The target was the bacterial phenylpyruvate tautomerase PptA, of the 4-oxalocrotonate tautomerase family.

Target sequence: MAQVKIYGHKATLERNKIAISEIIHNAITQIFRIPKDKRFHRFFYLEDENFIYPSPRTDNYLIIEIHIMSGRLTTTKKDLIKRLFADFQTQLNISSVDVEIVILESPPENWGFRGLNGDDANLVYPINI

Starting binder sequence: SLEKEYLEKYSDEYSEELPKDIRSLLEYAKEFGKDPRETLEEVEALAKKHNMTFEDAIQTMTE

A model of the two together, with the target as the first chain:
Amino acid sequence: MAQVKIYGHKATLERNKIAISEIIHNAITQIFRIPKDKRFHRFFYLEDENFIYPSPRTDNYLIIEIHIMSGRLTTTKKDLIKRLFADFQTQLNISSVDVEIVILESPPENWGFRGLNGDDANLVYPINI
Amino acid sequence: SLEKEYLEKYSDEYSEELPKDIRSLLEYAKEFGKDPRETLEEVEALAKKHNMTFEDAIQTMTE
Repeated sequence: MAQVKIYGHKATLERNKIAISEIIHNAITQIFRIPKDKRFHRFFYLEDENFIYPSPRTDNYLIIEIHIMSGRLTTTKKDLIKRLFADFQTQLNISSVDVEIVILESPPENWGFRGLNGDDANLVYPINI
Repeated sequence: SLEKEYLEKYSDEYSEELPKDIRSLLEYAKEFGKDPRETLEEVEALAKKHNMTFEDAIQTMTE
């Protein structure tokens, strides 16, 4: 499972929501090899007064928090971040200075879904690649 | 049992009665070295252990 939070200015997120969600989901499913139907994205529209950041960031500034189970290789996680920077640039013309990504890991037992702890779910896909 | 029924339908390459989510799960798990019988046994075991439907167990295992 990957739980994703996307923060940005309302106008930027409204204009680009579908494309942003597709970019993130395609990268996650292809690199983490999670099932394609398991999209969990939340968009947080921020008013200008509630979104403070230094130059040279622009009105295109995005923060992406990706919560996953721990255990994946460092190279796999770095590849995800590189893919996201590349795809935002090529598909939306959003430069790397306007994209910030944090991967947040917790062990499987700290997850709860469908009434189970994550280590009890017997996931069919690996979390250690 | 649903495990036995679905295994027979999966083995029948002309069967269109196998639900798409079951077929997708079996093909996906095969990518990671699990045969269809093993995968269906795990679904049934998870369903029984946690008192959930077979379908809910599939969704749990792919979550």

All complexes described here were modeled, so the binding outcomes are predictions rather than measurements.

## Candidate 1: F32W and M61K

With F32W in the binder's second helix and M61K in its fourth, the candidate was expected to be a stronger binder than the starting design and became the parent. Tryptophan kept phenylalanine's contacts with target R33, Y125 and P126, and its larger ring also reached I129. Lysine preserved the main-chain hydrogen bond to target V124 and replaced methionine's packing against N122 with a hydrogen bond to that residue's backbone. Either substitution could have supplied the gain, which came despite the loss of binder E31's salt bridge to target R33.

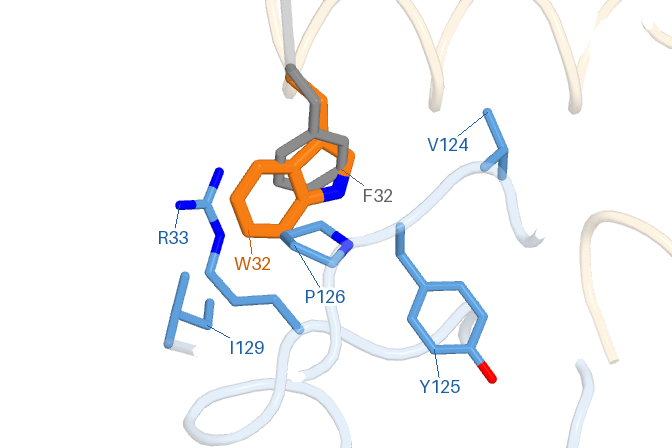
F32W beside target R33, Y125, P126 and I129, with the old side chain gray, the new one orange and target residues blue. Throughout, dashed lines are the polar contacts of just the one model drawn; the text counts only contacts that most of the models share.

## Candidate 2: E63D

E63D, at the binder's C-terminus, was expected to leave binding about the same, so the parent stayed. Although shorter, aspartate still formed salt bridges with target K38 and R114 and kept the backbone hydrogen bonds to M1 and Y125. Charge seemed to matter more here than length.

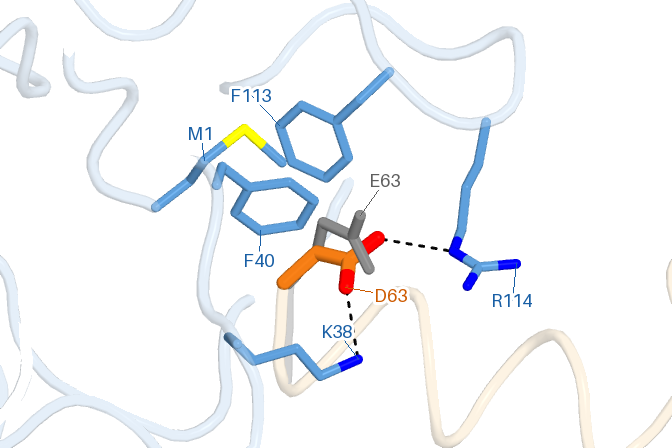
E63D among target M1, K38, F113 and R114.

## Candidate 3: K34H

The loop substitution K34H gave what was expected to be a weaker binder, and it was dropped. Lysine had rested against target V124, whereas histidine only grazed it, perhaps because a compact ring could not follow the same path as a long, flexible chain.

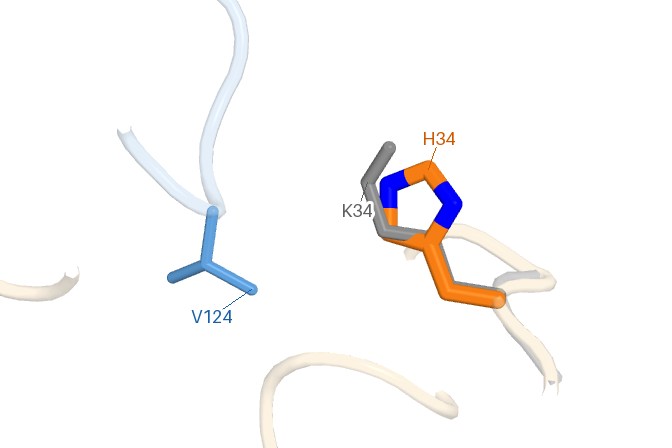
K34H near target V124.

## Candidate 4: A29F and M52D

A29F and M52D together were expected to make a much weaker binder. No reliable pose emerged, leaving only the parent's contacts to reason from. A29, in helix 2, had lain at the edge of target V124, and M52, in a loop, against L116. Phenylalanine may have crowded the first site, or aspartate may have brought charge to a nonpolar contact at the second.

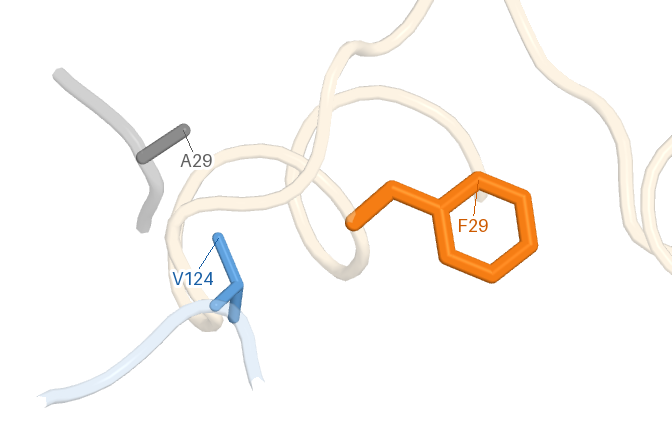
A29F near target V124, with the variant laid onto the earlier design's pose.

## Candidate 5: L46K and D56E

The candidate carrying L46K in helix 3 and D56E in helix 4 was expected to bind far more weakly, and its placement was uncertain. L46 had sat against target A121, while D56 had only brushed R114. Putting a charge beside alanine's methyl group seemed the likelier problem, though the substitutions were not separated.

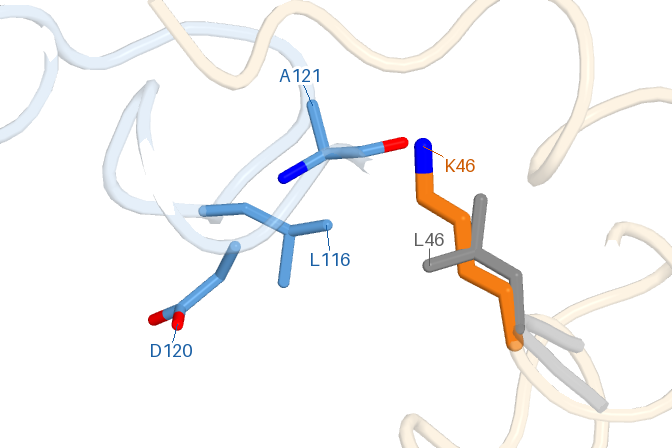
L46K near target L116, D120 and A121, with the variant laid onto the earlier design's pose.

## Candidate 6: Y28I

Y28I, in helix 2, produced an expected stronger binder, which took over as parent. Tyrosine had hydrogen-bonded to the backbone of target R33 and touched R33, I34, P35, V124 and Y125. Isoleucine kept only the nonpolar contacts with P35 and V124. However, binder E31 regained its salt bridge to target R33, and binder K34 gained a hydrogen bond to the V124 backbone. The smaller side chain may have let its neighbors settle more favorably.

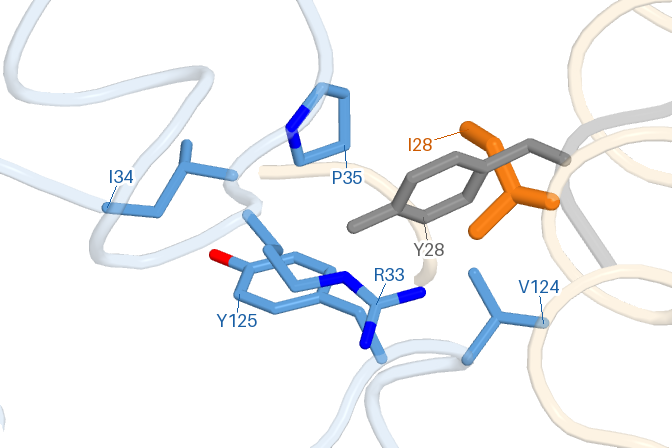
Y28I beside target R33, P35, V124 and Y125.

## Candidate 7: H50R and T62Y

Combining H50R in helix 3 with T62Y in helix 4 was expected to yield a far weaker binder. Histidine had contacted target L116, and threonine P35. Arginine's charge may have suited the leucine poorly, or tyrosine may have been too bulky, but the complex was too uncertain to tell.

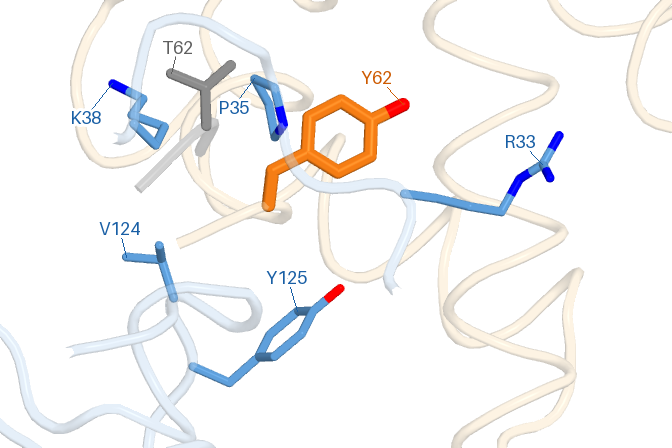
T62Y near target P35, K38 and Y125.

## Candidate 8: L25F

After L25F in helix 2, the candidate was expected to be neither a stronger nor a weaker binder, and leucine was retained. Phenylalanine met target V124 as leucine had, but binder I28 lost its contact with that valine and K34 lost its hydrogen bond to it. The extra bulk offered no apparent benefit.

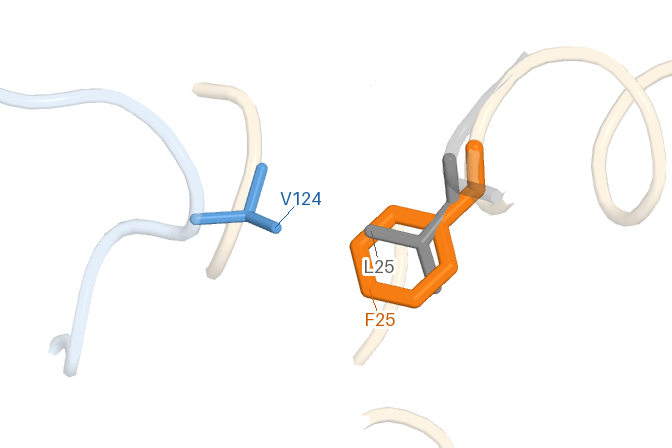
L25F beside target V124.

## Candidate 9: E42I and L46V

E42I and L46V, both in helix 3, left the candidate a much weaker binder by prediction. Position 42 remained marginal to target N122. Valine, shorter than leucine, no longer reached target A121, and binder K34's hydrogen bond to V124 disappeared. Both new residues are β-branched and may also have destabilized the helix.

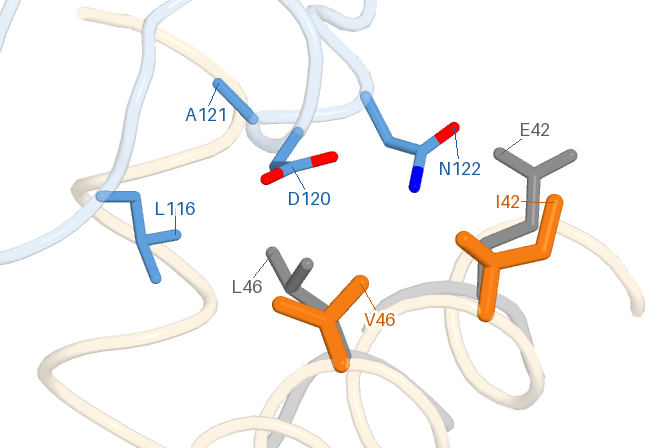
L46V and E42I near target L116, D120, A121 and N122.

## Candidate 10: E42I and E63Q

When E42I was paired with E63Q, a weaker binder was expected. Isoleucine again hardly met target N122. Glutamine kept the backbone hydrogen bonds to target M1 and Y125 but, being neutral, lost the salt bridges to K38 and R114. Binder Q59's backbone hydrogen bond to K38 also went, as did K34's bond to V124 and L46's contact with A121. The missing charge was a plausible cause, although E42I may have contributed.

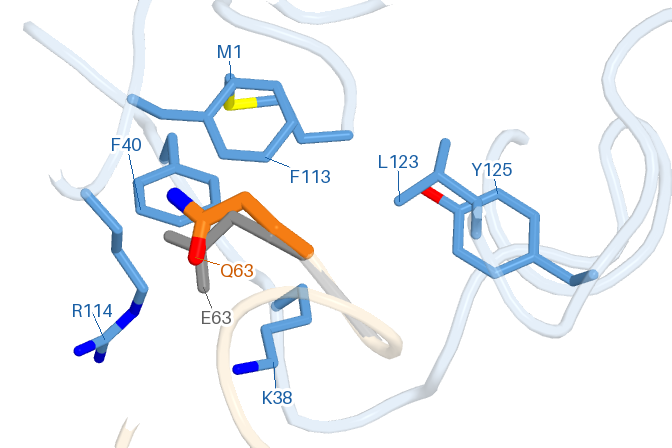
E63Q among target M1, K38, R114 and Y125.

## Candidate 11: T39V and K61Y

T39V in helix 3 and K61Y in helix 4 were expected to produce a markedly weaker binder, with no dependable model of the complex. T39 had been peripheral to target V124, whereas K61 had hydrogen-bonded to the backbones of N122 and V124. A rigid ring may have fitted poorly against this loop, though T39V could not be excluded.

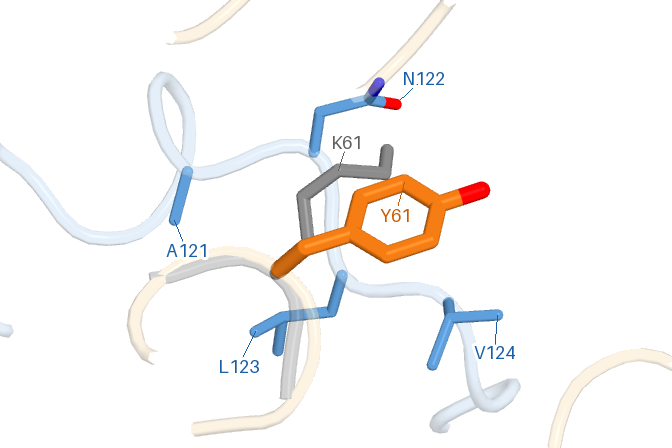
K61Y near target A121, N122, L123 and V124.

## Candidate 12: W32M

On its own, W32M was expected to make a far weaker binder. Methionine held on to target P126 but gave up R33, Y125 and I129, and a new contact between binder I28 and target Y125 did not compensate. This surface apparently needed a broad aromatic face.

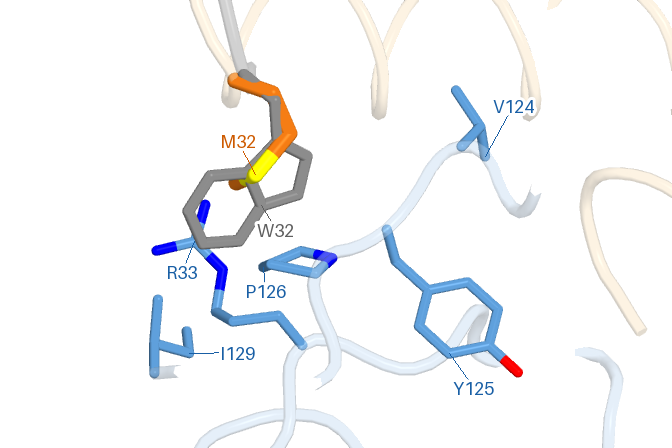
W32M beside target R33, Y125, P126 and I129.

## Candidate 13: W32T and T60V

For W32T with T60V, the expectation was a much weaker binder. Threonine at 32, like methionine, reached only target P126. Valine at 60, in helix 4, kept target A121 and added R114, while binder L46 lost A121. Removing the ring could have explained the decline, so the effect of T60V remained unclear.

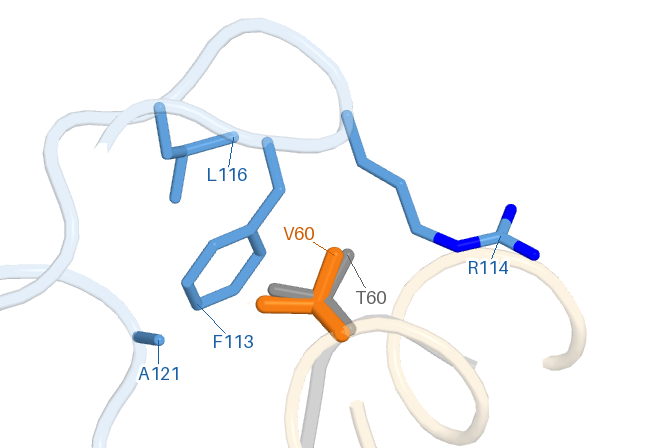
T60V near target F113, R114, L116 and A121.

## Candidate 14: L25I and K61M

L25I together with the reversion K61M was expected to give a substantially weaker binder. Isoleucine lost leucine's steady contact with target V124. Methionine kept the main-chain bond to V124 but merely leaned on N122, without lysine's hydrogen bond. Helix 2 also seemed to shift: binder W32 left target I129 for I34, P35 and V124, I28 lost P35, and E31 lost its salt bridge. Either substitution could have been responsible.

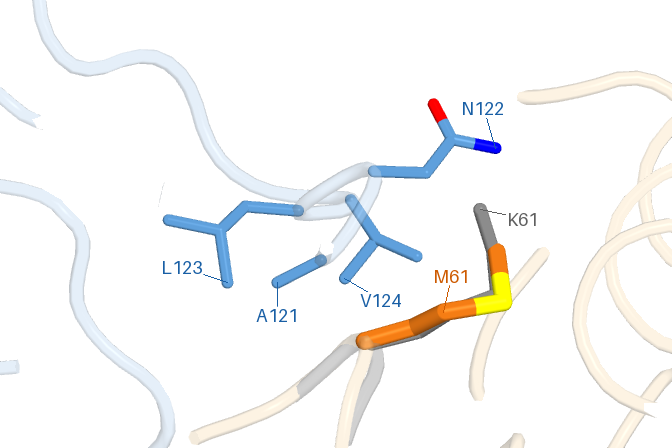
K61M beside target A121, N122, L123 and V124.

## Candidate 15: H50F and E63D

The candidate with H50F and E63D was expected to be a stronger binder and became the parent. Phenylalanine kept histidine's contact with target L116 and extended to D120, while aspartate reproduced glutamate's interactions. Since E63D alone had made little difference in an earlier parent, the gain probably came from the more hydrophobic ring against L116. It came even though binder L46 and M52 lost their target contacts and K34 lost its hydrogen bond.

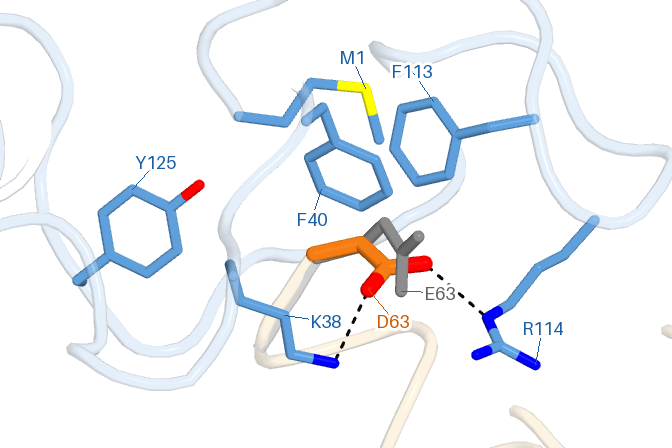
E63D among target M1, K38, F113, R114 and Y125.

## Candidate 16: T62Y and D63E

Introducing T62Y and D63E led to an expected weaker binder. In this parent, T62 had hydrogen-bonded to target K38; tyrosine instead lay against K38 and P35. Glutamate kept the salt bridges but lost the main-chain bond to target M1. New contacts elsewhere, including a hydrogen bond from binder S24 to target D37, did not make up the difference. As the acids had earlier been interchangeable, tyrosine was the likelier cause.

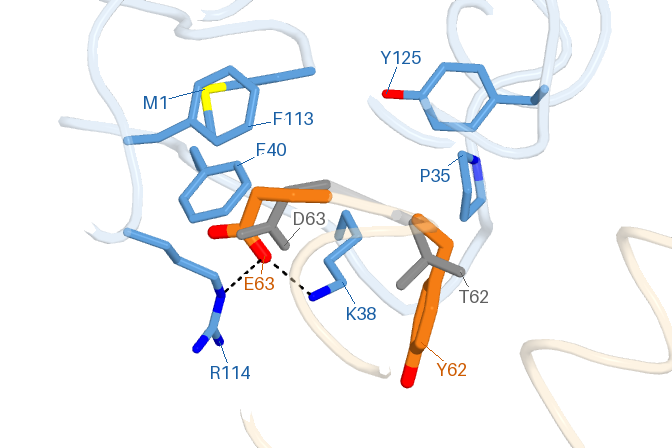
D63E and T62Y near target M1, P35, K38 and R114.

## Candidate 17: A29Q and E42D

A29Q with E42D was expected to be a far weaker binder. Glutamine gained packing and a hydrogen bond with target V124, at its backbone, but binder W32 lost target Y125 and K34 lost V124. The shorter aspartate also gave up the hydrogen bond that E42 had made to target N122 in this parent. Crowding at 29 or lost reach at 42 could have outweighed the new bond.

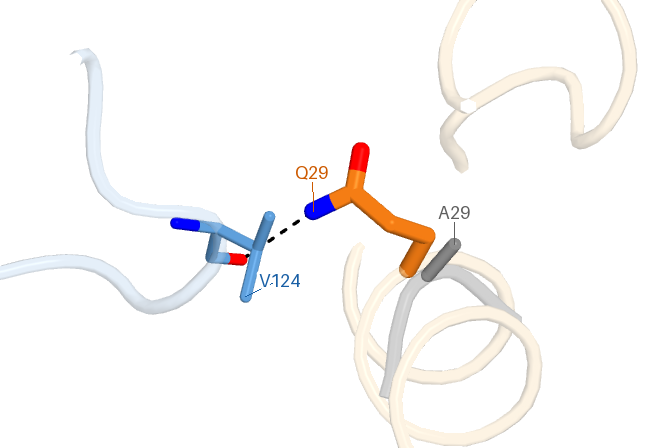
A29Q beside target V124.

## What the predictions favor

Candidate 15 was the best overall, carrying Y28I, F32W, H50F, M61K and E63D. Its modeled interface was confident, and it was expected to be a much stronger binder than the starting design.

Final sequence: SLEKEYLEKYSDEYSEELPKDIRSLLEIAKEWGKDPRETLEEVEALAKKFNMTFEDAIQTKTD

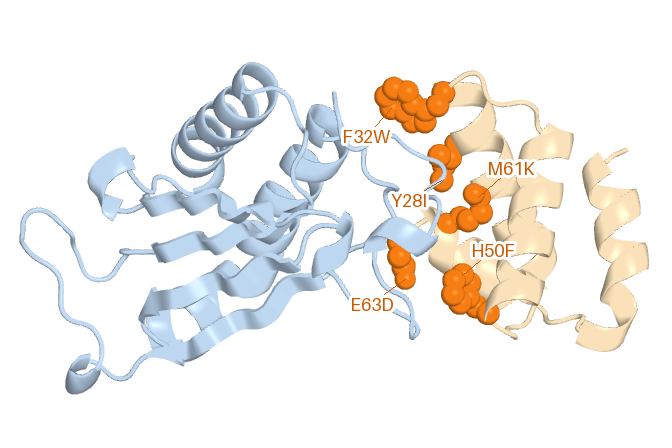
The final complex, with the target pale blue, the binder pale orange and side chains that differ from the start shown as orange spheres.

The predictions favored a large aromatic at binder position 32, spanning target R33, Y125, P126 and I129. Around target V124 and P35, they favored isoleucine over tyrosine at 28, leucine or phenylalanine at 25, and lysine over histidine at 34. Phenylalanine at 50 appeared to suit target L116.

The binder's C-terminal end supplied much of the polar interface. The models favored lysine at 61, bonding to the backbone of the target's N122–V124 loop, and either acid at 63, facing K38 and R114. Binder Q59 and T62 added hydrogen bonds to K38, while E31 paired with target R33 and E42 with N122.

The clearest thing to avoid was losing the ring at 32. Paired substitutions also cautioned, less decisively, against bulk at 29 or 62, charge at 46, 50 or 52, and replacing E42, K61 or the terminal acid with the neutral or shorter residues tried. Added contacts were no guarantee of stronger predicted binding, particularly when neighboring residues lost theirs.